# Fitting a minibinder to ribosomal RNA small subunit methyltransferase G

The target was ribosomal RNA small subunit methyltransferase G from *Cupriavidus pinatubonensis*. Its site was a mostly helical surface, addressed here by a 74-residue minibinder.

Target sequence: MGGQRHTMIDDAAQRRRLEAGLAEIGLALPPDRIDTLFAYLALLRKWNGVYNLTAIRHPDEMLTHHLLDSLAAVPALAEMARSSEVGGAARGRVLDVGSGGGMPGLPLAISCPDVSVLMVDIVQKKTAFLTQCRAQLGLSNAAAHWGPVERLEDPDKFAVITSRAFAELTDFVNLSGHLLAPHGRLIAMKGVYPQAELDRMEAAGLMAAWQVEEVRRLTVPGLDAERHLVLLSRK

Starting binder sequence: ISQDELQLYAIFMAMELRHAGVDFPYDDEDLQDPDILRSLASEAYSKLSPEQRQEFKDAFFDDEEDYQEFLRFI

A model of the two together, with the target as the first chain:
């Protein structure tokens, strides 16, 4: 049986799709940032098969289901991180919980050099990969931490704590809420509208101290699937 | 052993040492210099406990021959 020949990746086409996606999102980036995003995608492709960083392995789907999916959230993440309502050392600081292959943390750090991003994951190989990405891509505003988020201490706190596929909302709040600065936001990236998770938060009594500020629908370029951001804050 | 593989190995081993409370400093520039990187990998490996060496081996090497080749390289 003749094996499938390697599909040639058309880098120019992939780059044009990335640029078109950024325009659709309304995220205007200098060419050097776009170069860095494309370099990140190449690193992710190279190591995904070896380290099982995501379940999605096709180059076109990595662009849509991972990179553009994360980039669609970047304007909201950056806006909230920069909010003047968050004072002191926490302003401009984002925690990405269960970062895995670096999403949304690395897309955010590449797109927004003024935002400081800490990516935490319990899997050592994943955090080693994130550290390699930081070094190779020259991202002085990014760092990785190997360990459980519930044991992480950071007295400066974070303006934004975000996650993609880390945990349901109740666990996200309980495991990471101690790291949130006053007036900060937890921002959970979800697929469909997470009504069942919201109901479980209420049943667990979390609405006494926490509020759902917004459930914002996102459009991800090239992806025909529902995506939502759940914005949470302390009452 | 490619430069990219050696970087990842050195970072992983340094993380093991730091998790165990062993000070092992380096910066991103050190990772980019092939000679410094090789020295970092060698030094990090020399400081691992037998248990940590087994964890490193299990993480990256399915084949004993590849592992021995790595050890000869550093």
């Amino acid at each position: 049986m003749g094996g499938q020949r390697h599909t040639m990746i058309d880098d120019a086409a992939q780059r044009r799709r990335l640029e078109a996606g950024l325009a659709e999102i309304g995220l205007a980036l200098p060419p050097d940032r776009i170069d860095t995003l494309f370099a990140y995608l190449a690193l992710l492709r190279k190591w995904n098969g070896v380290y099982n960083l995501t379940a999605i392995r096709h180059p076109d789907e990595m662009l849509t289901h991972h990179l553009l999916d994360s980039l669609a959230a970047v304007p909201a993440l950056a806006e909230m991180a920069r909010s003047s309502e968050v004072g002191g050392a926490a302003r401009g600081r984002v925690l990405d919980v269960g970062s895995g292959g670096g999403m949304p943390g690395l897309p955010l750090a590449i797109s927004c050099p003024d935002v400081s991003v800490l990516m935490v994951d319990i899997v050592q190989k994943k955090t080693a990969f994130l550290t390699q990405c930081r070094a190779q891509l020259g991202l002085s505003n990014a760092a990785a931490h190997w360990g459980p988020v519930e044991r992480l201490e950071d007295p400066d706190k974070f303006a934004v704590i975000t996650s993609r596929a880390f945990a349901e909302l109740t666990d996200f709040v309980n495991l990471s809420g101690h790291l949130l600065a006053p007036h900060g936001r937890l921002i959970a990236m979800k697929g469909v509208y997470p009504q069942a998770e919201l109901d479980r938060m209420e049943a667990a009594g979390l609405m006494a101290a926490w509020q759902v500020e917004e459930v914002r629908r996102l459009t991800v370029p090239g992806l025909d699937a529902e995506r939502h951001l759940v914005l949470l804050s302390r009452k | 052993i490619s430069q990219d593989e050696l970087q990842l190995y050195a970072i992983f081993m340094a993380m093991e040492l730091r998790h165990a409370g062993v000070d092992f400093p380096y910066d991103d520039e050190d990772l980019q210099d092939p000679d410094i990187l090789r020295s970092l990998a060698s030094e990090a490996y020399s400081k691992l406990s037998p248990e940590q060496r087994q964890e490193f081996k299990d993480a990256f090497f399915d084949d004993e021959e590849d592992y021995q080749e790595f050890l000869r390289f550093i």

Binder helix 1 lay across target Lys46, Trp47, Tyr51 and the stretch from Gln124 to Gln136, reaching Trp146 on a strand. Helix 2 met target Arg134 and Ala135, and helix 4 met target Tyr51 and Lys125.

All structures and outcomes were computed, and none was confirmed by experiment. Each trial was compared with its parent sequence, the best design up to that point.

## Helix 1 and its flanking contacts

In trial 1, F60L compromised predicted affinity. Binder Phe60 had rested against target Tyr51 and Lys125, whereas leucine reached only Tyr51. The larger ring was probably needed to span both.

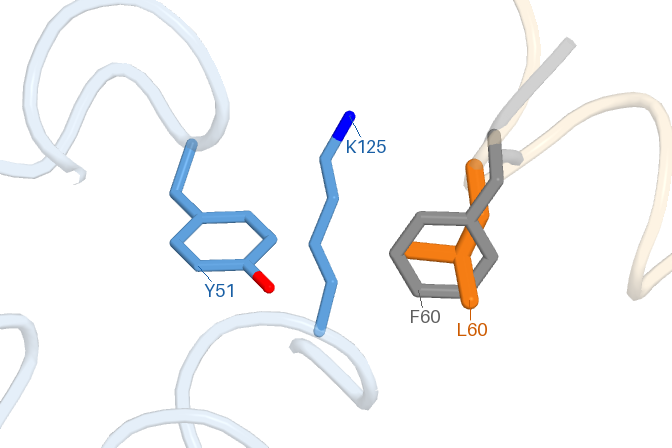
F60L beside target Tyr51 and Lys125, with the old side chain gray, the new one orange and target residues blue. Here and below, any dashes link polar atoms that lie close in one sampled model; the text counts only contacts that most of the models share.

The L31F variant of trial 2 was expected to bind far more weakly than the parent sequence. Binder Leu31 had only grazed target Ala135, and phenylalanine found no lasting contact. Binder Gln32 gained packing on Ala135, but binder Asp28 lost it, and binder Glu16 left target Gln124. The bulkier ring may have shifted helix 2.

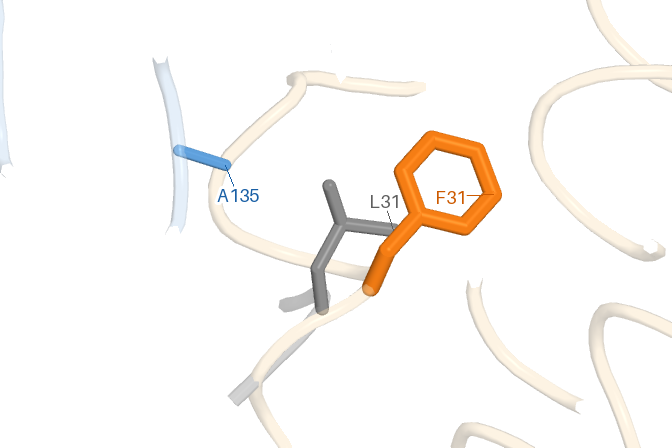
L31F near target Ala135.

Trial 3, L8G, registered a large drop in predicted affinity. Binder Leu8 had sat among target Tyr51, Ala128, Phe129 and Gln132; with glycine, the binder could not be placed reliably. Glycine would leave this largely nonpolar pocket empty and could also loosen the helix.

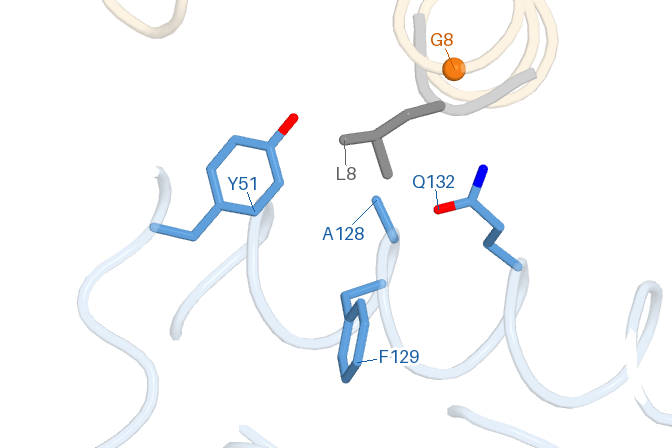
L8G laid onto the parent pose, with target Tyr51, Ala128, Phe129 and Gln132.

In trial 4, A59Y was predicted to leave the binder much less able to bind. Binder Ala59 had made a backbone hydrogen bond to target Lys125. Tyrosine lost this bond and merely brushed target Gln124, while binder Phe60 also parted from Lys125, suggesting that the ring disturbed the seating of helix 4.

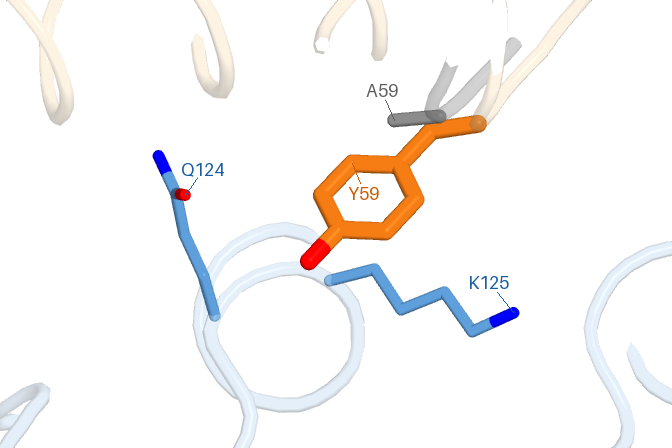
A59Y with target Gln124 and Lys125.

## The surface around target Lys125 and Gln132

When the binder took on L8F and M15Q in trial 5, its modelled engagement was enhanced. Binder Phe8 kept leucine's contacts and also reached target Lys125. Binder Gln15 packed against target Thr127 and Ala128 as methionine had, lacked its contact with target Trp146 in this model, and added hydrogen bonds to Thr127 and the backbone of target Gln124 and Ala128. Fuller packing, new polar contacts or both could have been responsible. Both replacements entered the parent sequence.

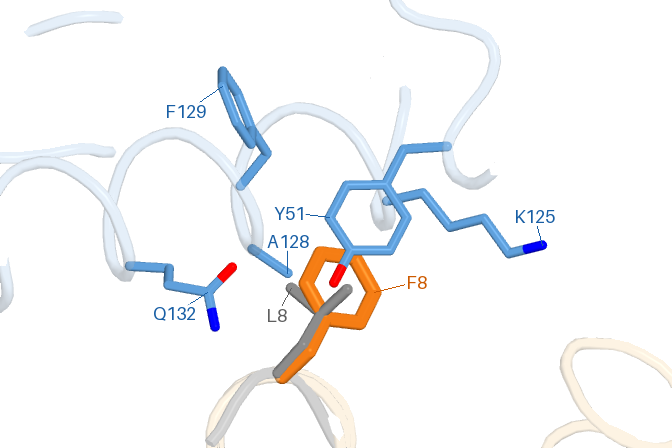
L8F among target Tyr51, Lys125, Ala128, Phe129 and Gln132.

With F12R, in trial 6, computed binding came out far weaker. Binder Phe12 had lain against target Gln124 and Lys125, with a backbone hydrogen bond to Gln124. The variant had no dependable pose, plausibly because arginine removed the aromatic face and brought a positive charge close to the lysine.

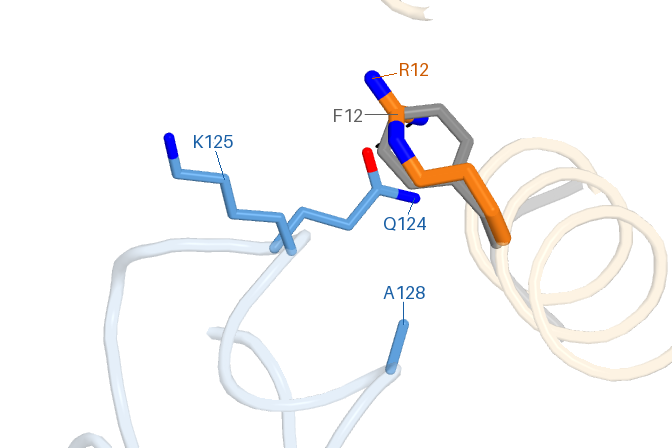
F12R with target Gln124, Lys125 and Ala128.

Trial 7 repeated A59Y on the new parent sequence, and predicted affinity was again compromised, though less severely. Tyrosine now packed against target Lys125, but the backbone hydrogen bond was still lost. Its absence in both backgrounds suggested that the bond mattered.

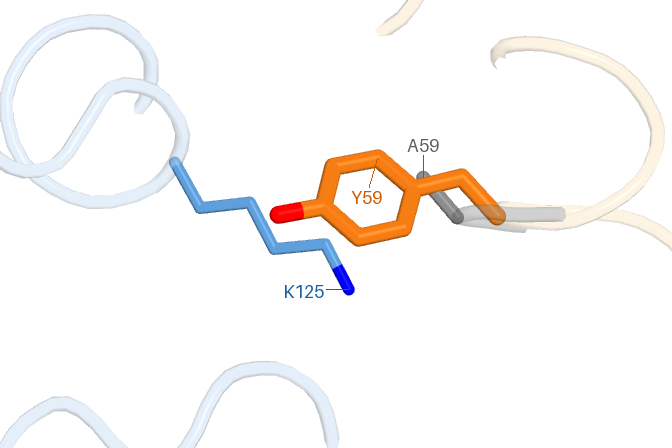
A59Y beside target Lys125.

The variant of trial 8, carrying D4Y and D28E, was expected to bind much more weakly. Binder Tyr4 packed against target Leu43 and Lys46 but gave up aspartate's salt bridge to Lys46, its packing on target Trp47 and its hydrogen bond to target Gln136. Binder Glu28 kept the salt bridge to target Arg134. Elsewhere, binder Phe8 left target Gln132, and binder Gln32 lost its bond to target Ala135. The losses at position 4 offered one explanation, but the longer acid at 28 could also have contributed.

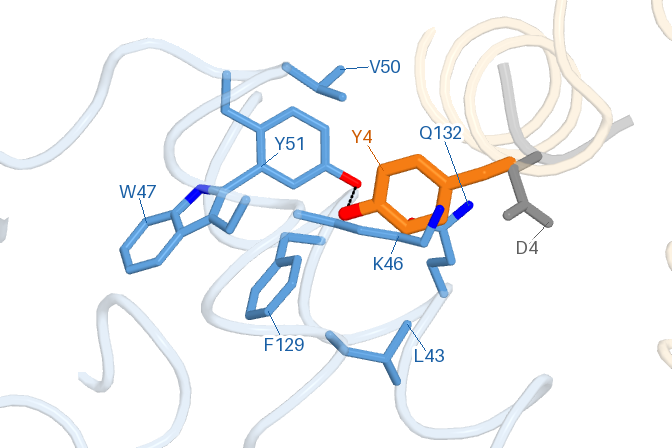
D4Y with nearby target residues, including Leu43, Lys46, Trp47 and Gln132.

Trial 9, F8M, registered a fall in predicted affinity. Methionine made the same contacts as the original leucine and, like it, missed target Lys125. This single replacement suggested that the broad, rigid ring suited the pocket better than a flexible chain.

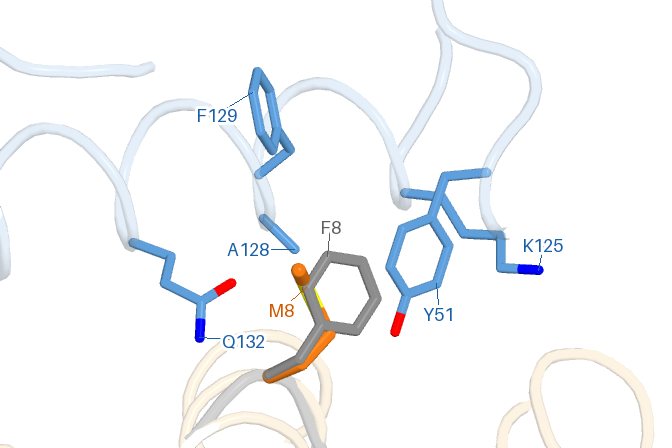
F8M among target Tyr51, Lys125, Ala128, Phe129 and Gln132.

## Helices 1 and 2 along the site

In trial 10, Q32L was predicted to leave the binder better able to bind. Binder Gln32 had hydrogen-bonded to the backbone of target Ala135, whereas leucine only skimmed target Ala135 and Gln136. These contacts did not explain the gain, although leucine is less costly to remove from water. Q32L was carried forward.

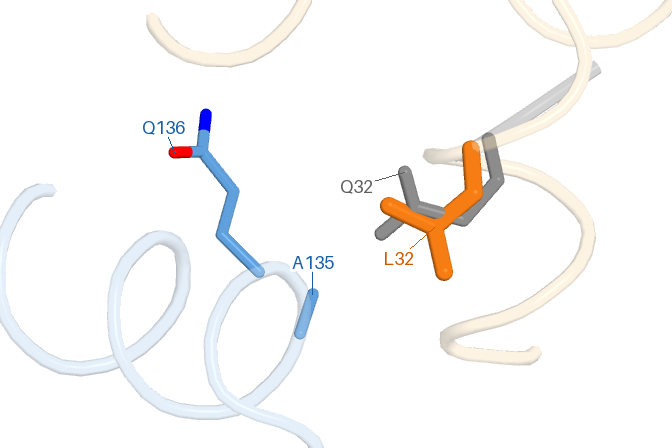
Q32L near target Ala135 and Gln136.

Once the binder took on E5I and H19L in trial 11, its modelled engagement was impaired. Binder Ile5 still touched target Trp47 and binder Leu19 still touched target Trp146, which binder Glu16 now also reached. No lost contact accounted for the result, and the two replacements could not be judged separately.

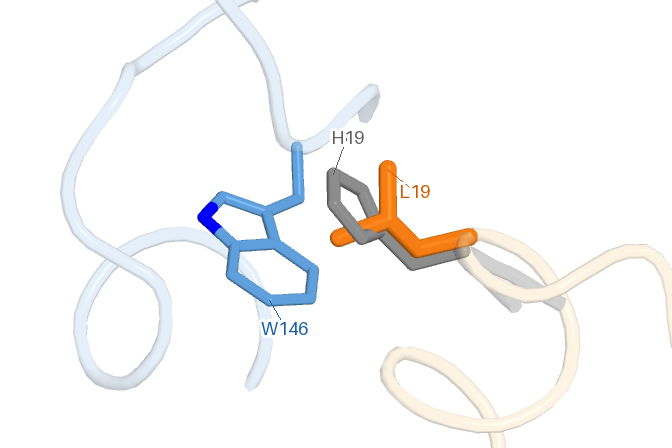
H19L beside target Trp146.

With Q7T and F8N, in trial 12, computed binding came out far weaker. Binder Gln7 had hydrogen-bonded to target Gln132 and Gln136, and binder Phe8 had filled the adjoining pocket. No reliable pose emerged for the variant. Threonine may have been too short to make those bonds, asparagine too small and polar for the pocket, or both.

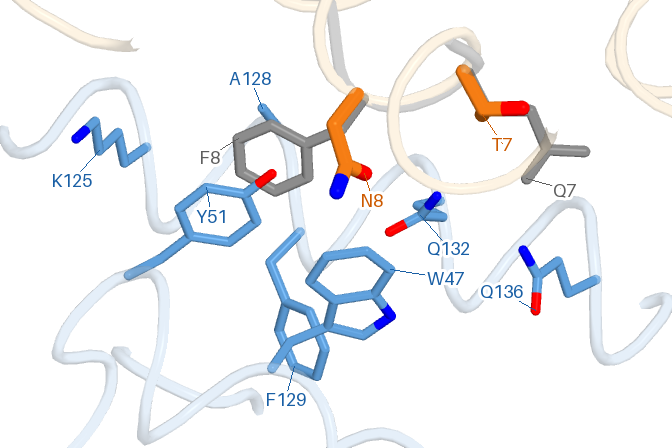
Q7T and F8N laid onto the parent pose, with target residues including Tyr51, Phe129, Gln132 and Gln136.

## The edge at target Arg134 and Ala135

In trial 13, D28W compromised predicted affinity. Tryptophan kept aspartate's packing on target Arg134 and Ala135 and extended to target Gly138, but could not form the salt bridge to Arg134. The added surface apparently did not repay the lost charge pair.

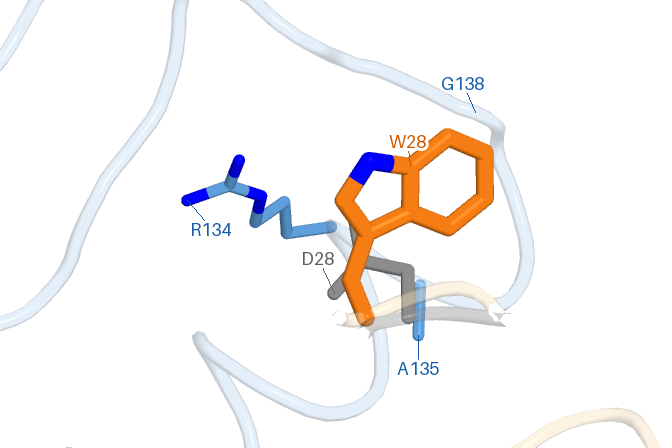
D28W with target Arg134, Ala135 and Gly138.

The variant of trial 14, carrying Q3E and D28E, was expected to bind far more weakly. Binder position 3 made no stable contact before or after. Binder Glu28 retained the salt bridge but moved its packing from target Arg134 to Thr131. Meanwhile, binder Phe8 exchanged target Lys125 for Trp47, and binder Leu32 settled against target Ala135. The longer acid may have displaced the binder, although an effect of the new charge at position 3 could not be excluded.

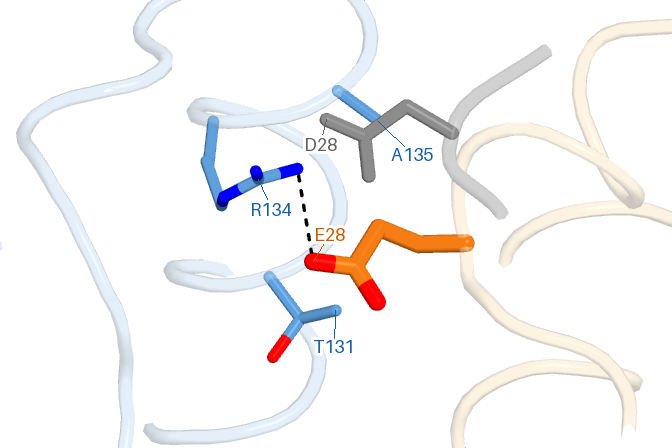
D28E with target Thr131, Arg134 and Ala135.

Trial 15, D30E, registered essentially no change in predicted affinity. Neither acid made lasting contact with the target, which probably explained the tolerance. New packing of binder Glu16 on target Trp146 and binder Leu32 on target Gln136 brought no evident benefit, and the parent sequence was retained.

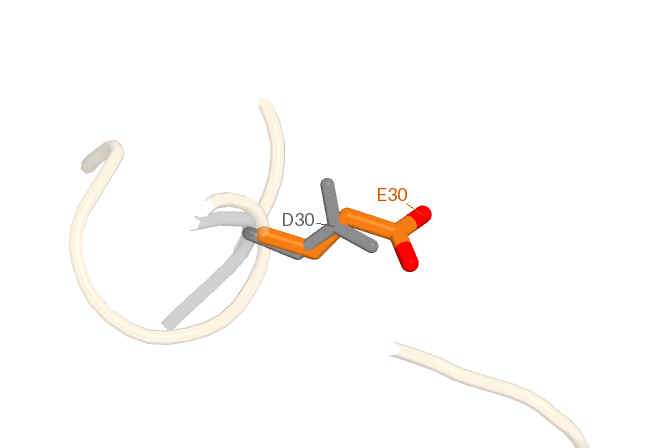
D30E, with no target residue close enough to be drawn.

In trial 16, E5H and D28Y were predicted to leave the binder much less able to bind. Binder His5 stayed against target Trp47, but binder Tyr28 abandoned target Arg134 and Ala135 for Thr131. Binder Gln7 also lost its hydrogen bond to target Gln132, while binder Phe12 and Glu16 gained contacts. The missing salt bridge was a likely contributor, though E5H was never tested alone.

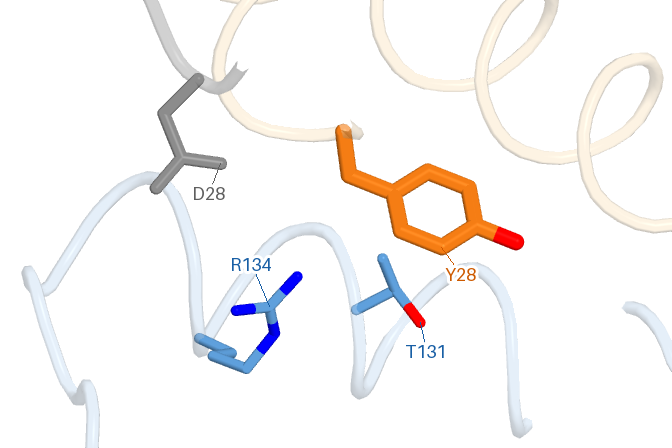
D28Y with target Thr131 and Arg134, the old binder laid onto the new pose.

When the binder took on Q15M and L31I in trial 17, its modelled engagement was impaired. Binder Met15 packed against target Thr127, Ala128 and Trp146 but lacked glutamine's hydrogen bonds and its packing on target Gln124. Binder Ile31 kept the contact that Leu31 now made with target Ala135, and binder Leu32 gained packing on target Ala135 and Gln136. The lost hydrogen bonds seemed the likelier cause, but L31I could have played a part.

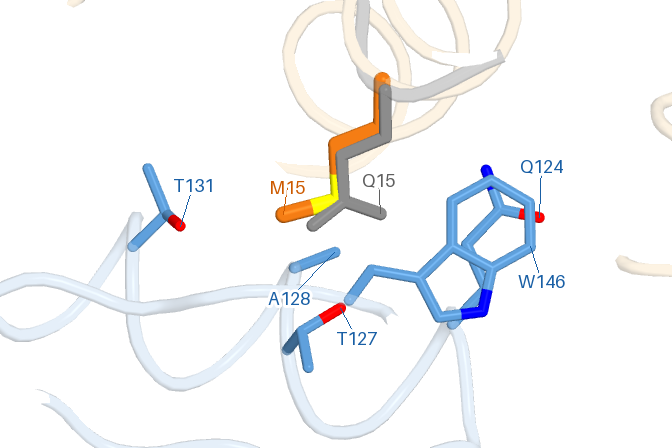
Q15M among target Gln124, Thr127, Ala128, Thr131 and Trp146.

## The whole interface

The best design was that of trial 10, carrying L8F, M15Q and Q32L. It was predicted to bind far better than the starting design, with a confidently modelled interface.

Final binder sequence: ISQDELQFYAIFMAQELRHAGVDFPYDDEDLLDPDILRSLASEAYSKLSPEQRQEFKDAFFDDEEDYQEFLRFI

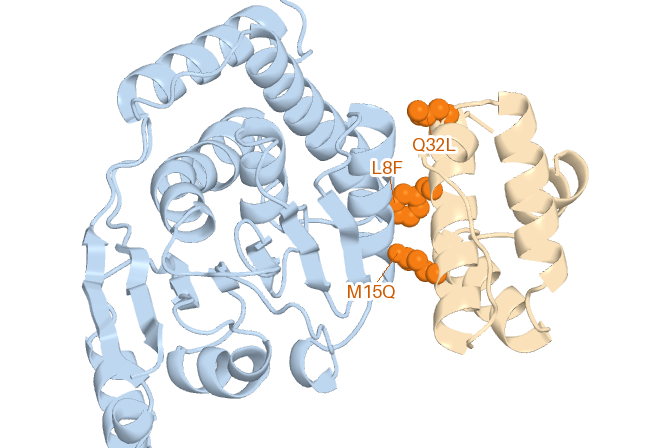
The final complex, with the target pale blue, the binder pale orange and side chains that differ from the start as orange spheres.

The predictions favored an aromatic center on the binder: Phe8 in the pocket lined by target Tyr51, Ala128 and Phe129, with Phe12 and Phe60 joining it around target Lys125. They also favored a small alanine at binder position 59, hydrogen-bonded through its backbone to that lysine, leucines at 31 and 32, and aspartate at 28 opposite target Arg134.

Support for the other polar positions came only from paired replacements. These pointed to binder Asp4 facing target Lys46, binder Gln7 facing target Gln132 and Gln136, and binder Gln15 bonding to target Thr127 and the nearby backbone.

The predictions disfavored smaller or more flexible substitutes for the binder's rings at 8 and 60, arginine at 12, and aromatic bulk at 28, 31 or 59. Aliphatic residues placed together at 5 and 19 also fared worse, as did both variants with glutamate at 28, even though they kept the salt bridge.